Engineer: A phenylalanine on a strand marks the site on our target, the surface-adhesin protein E-like domain-containing protein of Acinetobacter baumannii. The binder is an antibody Fv.

Target: MKKVLICLSTITVTSNTVAANWGFFLESNGVKQYLDRDSLNIDSKKNTVSYWEKREGKLGTEKGKKVSKYLALNKFYCNDNAYQIIEFHTYDASGLAITNVIQPSSKIRIVPDSISEDMYLAACEDTKK

Starting design: VH: QVQLQESGPGLVKPSETLSLTCTVSGFSVSSYDLHWVRQAPGKGLEWLGVITKGGRTKYNTPFTSRLTISVDTSKNQFSLKLSSVTAADTAVYYCARLKSKVLDHWGQGTLVTVSS VL: EIVLTQSPDFQSVTPKEKVTITCRASQSVNSRFHWYQQKPDQSPKLLIKHIFFHASGIPSRFSGSGSGTDFTLTINSLEAEDAATYYCQQTKSKPLTFGQGTKLEIK

Predicted complex (target, then binder):
């Protein structure tokens, strides 16, 4: 069991030297979503689960550039029906970064029938009492 | 810990009603969708139906006229009744809990034989 | 109704070999796809949920993968205790449906 949030920010800053193990998870509204099976981090004591996700497809535009790829480290709070975006990154079609945010978001409540709900349901075994 | 246990008669005569009860511990029957699944000897798994935590039922199409699933919250139990049984209804019957869109815990199953 | 078709129906394998079982859905089930293990005279046990997430207590030699309609269960370095029948299952729509099963035997 790993509790190393500091290591995750270091990994994001330093390199692309280790290939992720992207598993297809779902497709909704022209967006394909993949989860990095090797980044799964479970904290049984706090009942939280975190992992990297990748989105491709109809991701819109940022700063006048079409977003080709979105990467995010999400942390799910299985007791609270909530999640937190720990960091995220967007890229254009050439692979150049558009936006990099390494400051964790506030907790975000899981919305029914959202992409985040499917991720939450898959990650959390002992959610909601 | 989470447990489900089926109980009821192991032998039922043709044309009669098969009646089973699932006794649950470690969670409340009112908190989850509760399912029945069966398995004929040597065969695969067949979904029978569900009672939702809101008390609504949905039955697999072949069983809509014969199947009743109900819940008793005071006893923390839910039940299956299958009327007008034939030899084709001989199977191991399982109760199971749906959590996070997965049947995560199952009872041990009980064999019901339909024989004259 | 979503039909799940498994392959193979049965397989005889030597311990420590890699085993692959496939399941094809008649239409997309997205992430609502799961694997169960059933040993003789036992109830099904949840093995893999939502394509590739382990159920509690499942050894790392089991892994799942898939894409929409085509799914794979892999057992790396088979153990003798893995002899069982394996079922795929979808929970995207009612009726819930299972594959026909894949029986693994130890040589």
């Amino acid at each position: 069991m790993k509790k190393v949030l500091i290591c995750l920010s270091t990994i994001t800053v330093t390199s692309n030297t280790v290939a992720a193990n992207w598993g297809f998870f779902l497709e909704s509204n022209g967006v394909k979503q993949y989860l990095d099976r090797d980044s799964l981090n479970i904290d049984s004591k706090k009942n939280t689960v975190s992992y990297w996700e990748k989105r491709e497809g109809k991701l819109g535009t940022e700063k006048g550039k079409k977003v080709s790829k979105y990467l995010a480290l999400n942390k799910f709070y299985c007791n609270d029906n909530a999640y937190q975006i720990i960091e995220f990154h967007t890229y254009d079609a050439s692979g150049l970064a558009i936006t990099n945010v390494i400051q964790p978001s506030s907790k975000i409540r899981i919305v029914p029938d959202s992409i985040s709900e499917d991720m939450y349901l898959a990650a959390c075994e002992d959610t909601k009492k | 810990q989470v447990q489900l246990q089926e109980s009821g008669p192991g032998l039922v005569k043709p044309s009669e009603t098969l009646s089973l009860t699932c006794t649950v511990s470690g969670f409340s029957v009112s908190s989850y969708d509760l399912h029945w699944v069966r398995q004929a000897p040597g065969k695969g798994l067949e979904w029978l139906g569900v009672i939702t935590k809101g008390g609504r039922t949905k039955y697999n199409t072949p069983f809509t006229s014969r199947l009743t699933i109900s819940v008793d919250t005071s006893k923390n139990q839910f039940s299956l009744k299958l009327s007008s049984v034939t030899a084709a209804d001989t199977a191991v019957y399982y109760c199971a809990r749906l959590k996070s869109k997965v049947l995560d815990h199952w009872g041990q199953g009980t064999l019901v034989t339909v024989s004259s | 109704e979503i039909v799940l078709t498994q392959s193979p129906d049965f397989q005889s394998v030597t311990p420590k070999e890699k085993v692959t079982i496939t399941c094809r859905a008649s239409q997309s089930v997205n992430s609502r796809f799961h694997w169960y293990q059933q040993k003789p005279d036992q109830s099904p046990k949840l093995l893999i949920k939502h394509i590739f997430f382990h159920a509690s207590g499942i050894p790392s030699r089991f892994s799942g993968s898939g894409s929409g309609t085509d799914f794979t269960l892999t057992i790396n370095s088979l153990e003798a205790e893995d002899a069982a029948t394996y079922y795929c299952q979808q929970t995207k729509s009612k009726p819930l449906t299972f594959g026909q099963g894949t029986k693994l035997e130890i040589k």

Analyst: All structures here are modelled, so every effect on binding is a prediction, not a measurement. Numbering is sequential along each chain, and each mutant is built on and compared with the incumbent, the best design so far.

Engineer: What does light F53R+S56M do?

Analyst: It is predicted to impair binding, so the starting design stays. In CDR-L2, light F53 rests against target L35, L40, A122 and A123, while the backbone of light S56 hydrogen-bonds to target E125. The mutant cannot be placed reliably, so its contacts are unknown. A charge probably suits that hydrophobic patch poorly, but the methionine may contribute.

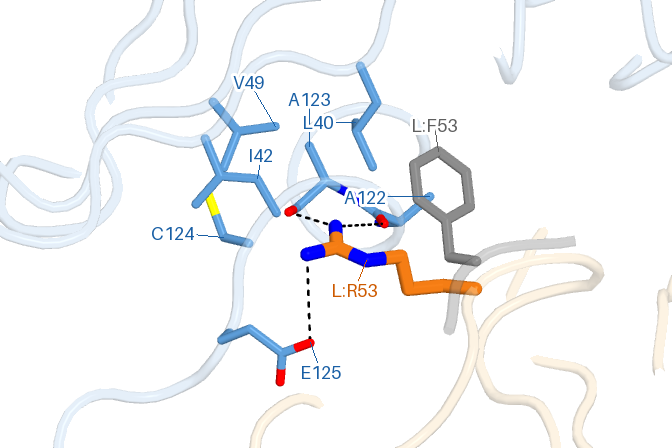
Light F53R, with the old side chain gray, the new one orange and target residues, including L40, A122 and A123, blue. Here and below, any dashes link polar atoms that lie close in one sampled model; the text counts only contacts that most of the models share.

Engineer: How about heavy D104S?

Analyst: That is predicted to improve binding and becomes the incumbent. The CDR-H3 aspartate has no lasting target contact, and the serine only grazes target D126. The likely benefit is the removal of a negative charge near an acidic part of the target.

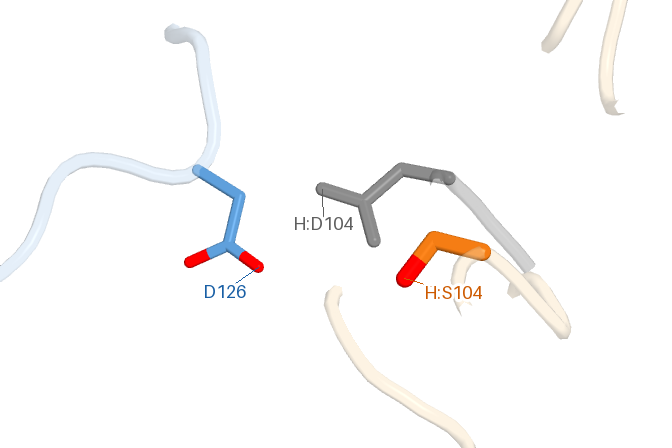
Heavy D104S beside target D126.

Engineer: And light S31Y+I51L?

Analyst: The pair comes out behind in the prediction and is dropped. Both positions still touch target F25, and light 31 keeps its backbone hydrogen bond there. The tyrosine even adds packing against target L26 and D118, with a hydrogen bond to the latter. These contacts do not explain the setback.

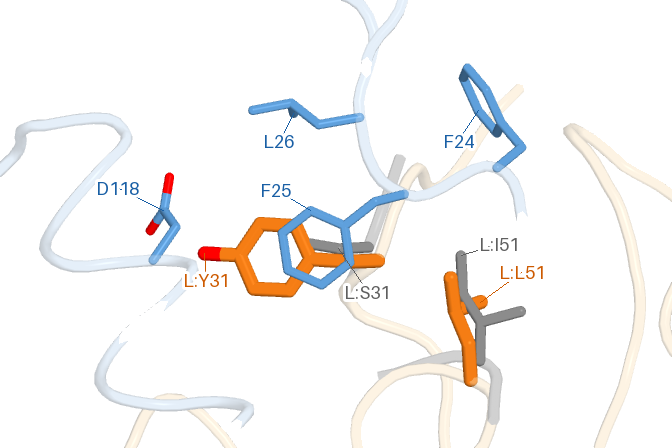
Light S31Y+I51L with target F24, F25, L26 and D118.

Engineer: What happens with heavy S100G + light N30S?

Analyst: This mutant is predicted to bind more weakly, so the incumbent holds. Light N30 lies against target L26 and hydrogen-bonds to the backbone of target E27, whereas the shorter serine merely brushes L26 and D118. Glycine at heavy 100 also gives up most of the contact with target L121. Either loss could matter, and a new contact between light S67 and target F24 apparently does not compensate.

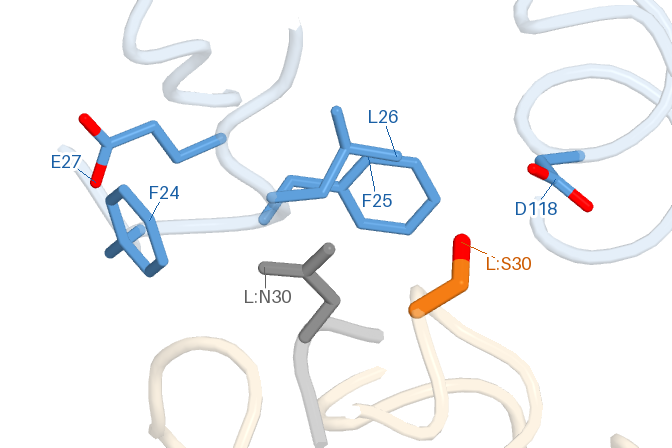
Light N30S near target L26, E27 and D118.

Engineer: And heavy K53S+S100G?

Analyst: It is predicted to be tolerated, with no clear change, and is not adopted. Neither residue at heavy 53 engages the target steadily. The glycine again loosens contact with target L121, and light S67 again meets target F24. This points to light N30S as the previous mutant's problem, though heavy K53S could be masking a cost here.

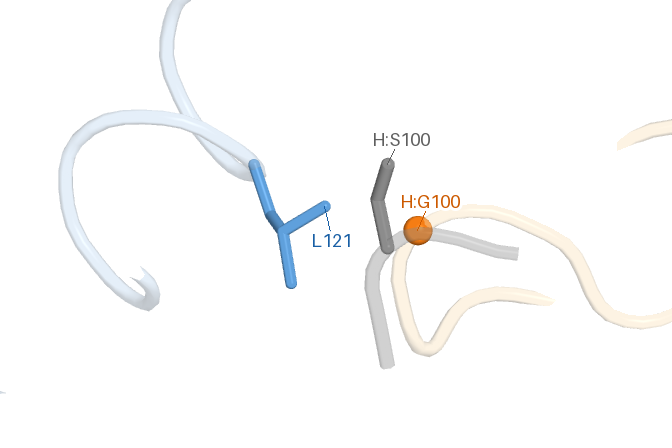
Heavy S100G beside target L121.

Engineer: Where does heavy K99G land?

Analyst: It comes out ahead in the prediction and takes over as incumbent. The lysine packs against target D126 and forms a salt bridge with it, while glycine hardly reaches it, so the contacts alone do not account for the gain. Perhaps glycine lets CDR-H3 adopt a more comfortable shape.

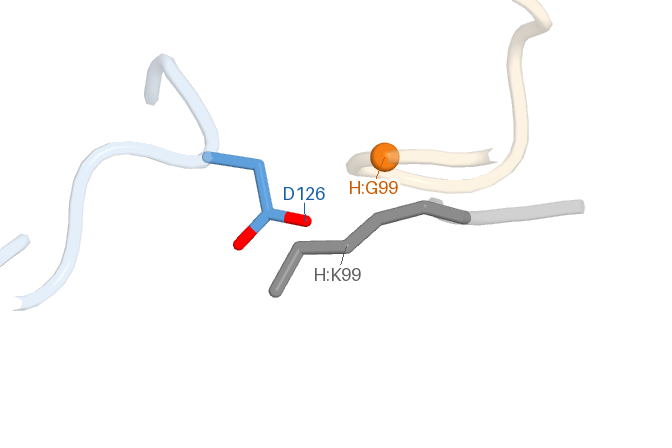
Heavy K99G beside target D126.

Engineer: What about heavy K53S+G99K?

Analyst: That is predicted to be damaging, and the glycine stays. The salt bridge to target D126 returns, while heavy 53 still has no steady partner. Together with the previous result, this suggests that lysine at heavy 99 costs more than its bridge repays.

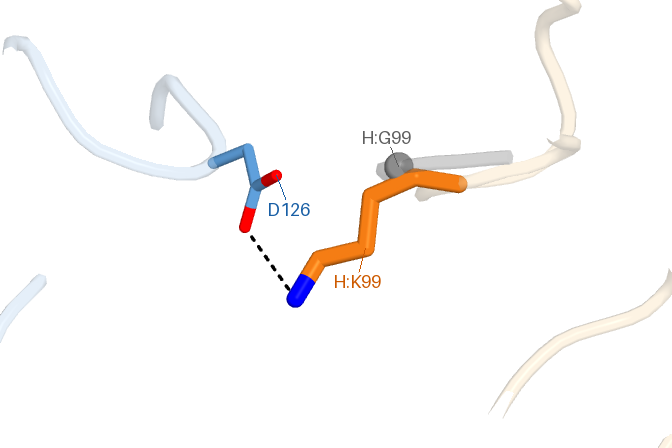
Heavy G99K beside target D126.

Engineer: How does light F53G fare?

Analyst: It is predicted to bind far more weakly and is discarded. The ring covers target L35, A122 and A123, but glycine only skims A122. The pose shifts: heavy S100 loses target L121, and light N30 loses target L26 and E27. Light S31 and R32 pick up target D118 and E117 respectively, without rescuing it. The phenylalanine appears to anchor the whole arrangement.

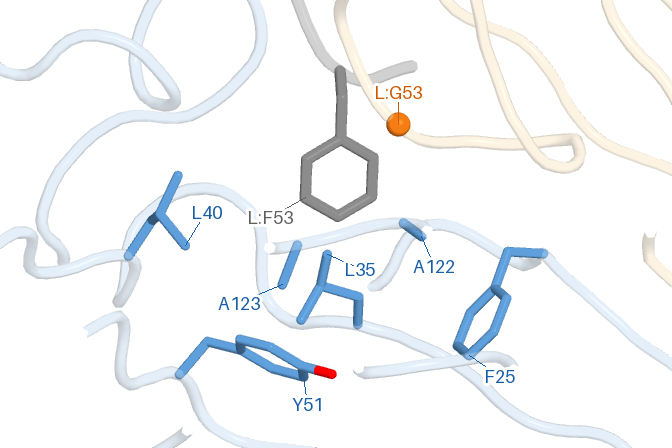
Light F53G among target L35, L40, A122 and A123.

Engineer: And heavy L98H + light N30H?

Analyst: The combination is predicted to impair binding, so neither is kept. Heavy 98 has only a glancing contact with target D126 either way. Histidine at light 30 loses both the packing against target L26 and the bond to the E27 backbone. Asparagine's compact amide probably fits best there, although neither of its replacements appears alone.

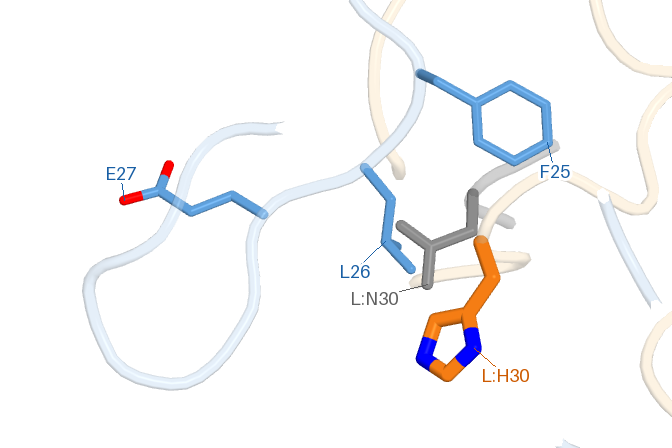
Light N30H with target F25, L26 and E27.

Engineer: What comes of light F52P+F53L?

Analyst: It comes out behind in the prediction, leaving the incumbent in place. Proline keeps target G23, L35 and R37 but loses F25, and leucine keeps target L35 and A122 but loses A123. Light K49 and I51 gain contacts, while light N30 loses its hydrogen bond. The smaller side chains plausibly cover this surface less well, and proline may also strain the loop.

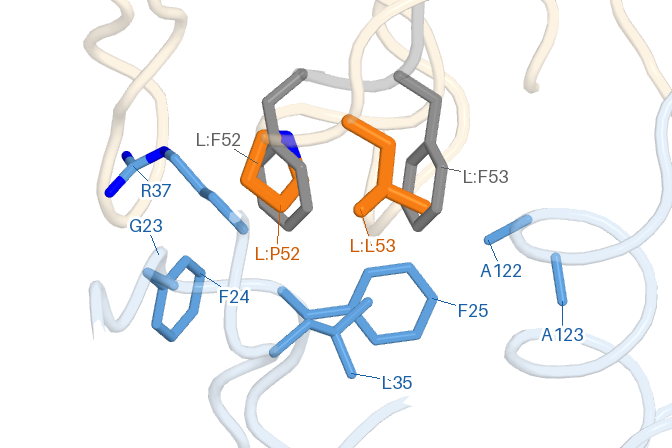
Light F52P+F53L with target G23, F25, L35, R37, A122 and A123.

Engineer: How about heavy S31D+K53S?

Analyst: This pair is predicted to be advantageous, and both carry forward. Heavy S31 in CDR-H1 has no regular partner, but aspartate packs against target K128 and forms a salt bridge. Heavy Y32 also meets K128, and heavy Y32 and S100 bond to the backbone of target D126, although light N30 loses its bond to target E27. Heavy 53 still makes no steady contact, so the new charge pair is the likelier cause, though no mutant isolates it.

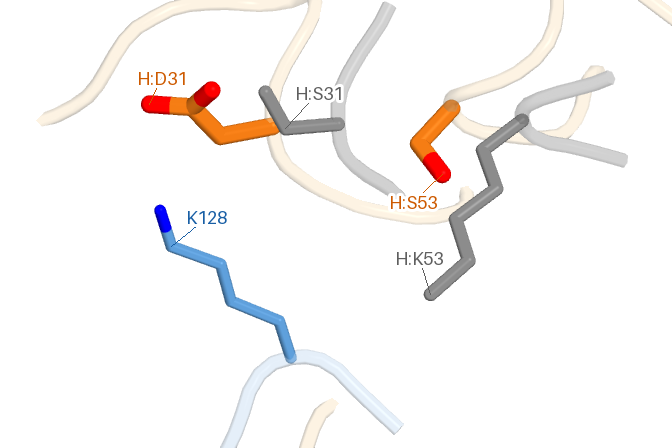
Heavy S31D+K53S with target K128.

Engineer: And heavy G54S?

Analyst: Predicted binding is essentially unchanged, and the incumbent remains. Neither glycine nor serine at this CDR-H2 position holds a contact with the target, which fits a neutral result.

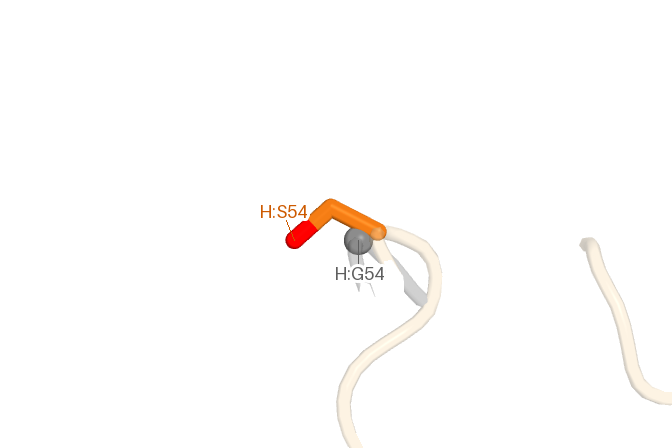
Heavy G54S, with no target residue near enough to draw.

Engineer: What does heavy K101R + light T91V do?

Analyst: It is predicted to bind more tightly and becomes the incumbent. Like the lysine, arginine lies against target L121 and shares a backbone hydrogen bond with target K129. It gives up packing against K129 but adds salt bridges to target E117 and D118, plausibly because its broad guanidinium group can span both acids. Light N30 and S31 bond to the backbone of target E27 and F25 respectively, while light S67 leaves target F24. Light 91 has no steady contact in either form, though valine could help indirectly.

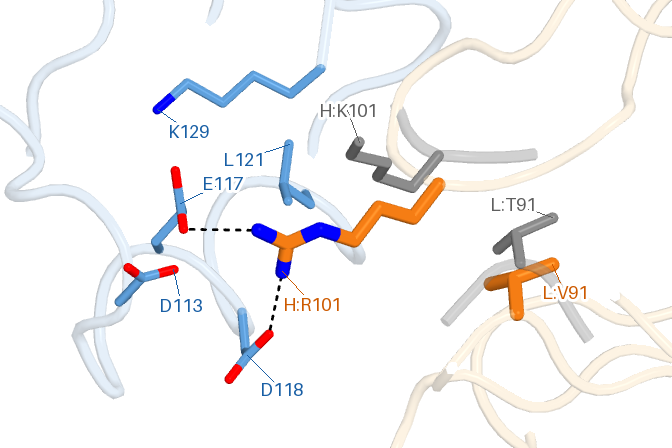
Heavy K101R + light T91V with target E117, D118, L121 and K129.

Engineer: And heavy S100M?

Analyst: That substitution is predicted to be damaging and is not kept. In the incumbent, heavy S100 hydrogen-bonds along the target's tail, at C124, D126, T127 and K129. Methionine packs against target Y120, L121, C124 and D126 but makes none of those bonds. Heavy D31, Y32 and R101 also lose some of their hold on the tail, despite gains elsewhere. A small hydroxyl seems to organize this loop better than hydrophobic bulk.

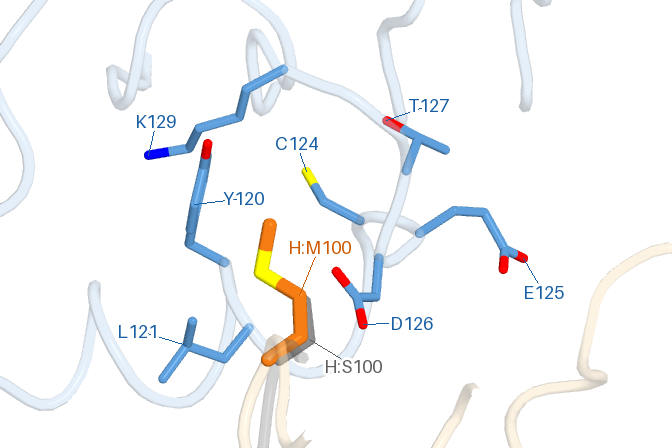
Heavy S100M among target Y120, L121, C124, D126, T127 and K129.

Engineer: Which design is best overall?

Analyst: The one carrying heavy S31D+K53S+K99G+K101R+D104S and light T91V. It is predicted to bind far more tightly than the start, and its interface is modelled with confidence.

Final design: VH: QVQLQESGPGLVKPSETLSLTCTVSGFSVSDYDLHWVRQAPGKGLEWLGVITSGGRTKYNTPFTSRLTISVDTSKNQFSLKLSSVTAADTAVYYCARLGSRVLSHWGQGTLVTVSS VL: EIVLTQSPDFQSVTPKEKVTITCRASQSVNSRFHWYQQKPDQSPKLLIKHIFFHASGIPSRFSGSGSGTDFTLTINSLEAEDAATYYCQQVKSKPLTFGQGTKLEIK

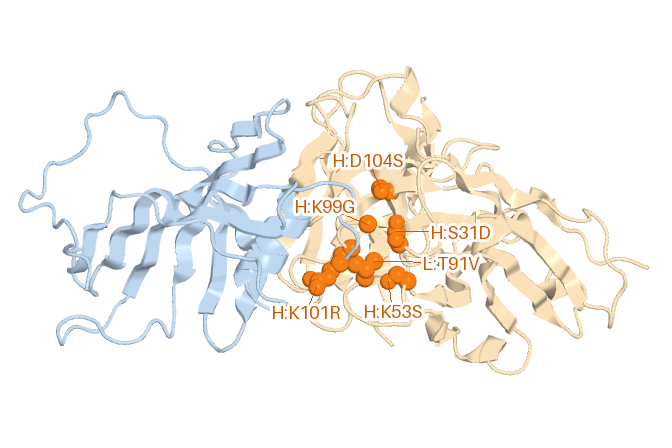
The final complex, with the target pale blue, the binder pale orange and the side chains that differ from the start as orange spheres.

Engineer: What does this target want from a binder?

Analyst: On the light chain, the predictions favor aromatic rings at 52 and especially 53, covering the hydrophobic surface around target L35 and A122. Light N30 and S31 provide compact polar partners for the backbone of target E27 and F25, while light R32 and K49 pair with target D118 and E125.

On the heavy chain, they favor glycine at 99, serine at 100 to bond with the tail, and serine at 104 beside target D126. Paired substitutions also support aspartate at heavy 31, facing target K128, and arginine at heavy 101, facing target E117 and D118.

They argue against removing the ring at light 53, or placing aspartate at heavy 104, lysine at heavy 99 or methionine at heavy 100. Extra contacts alone, even a salt bridge, do not ensure better predicted binding.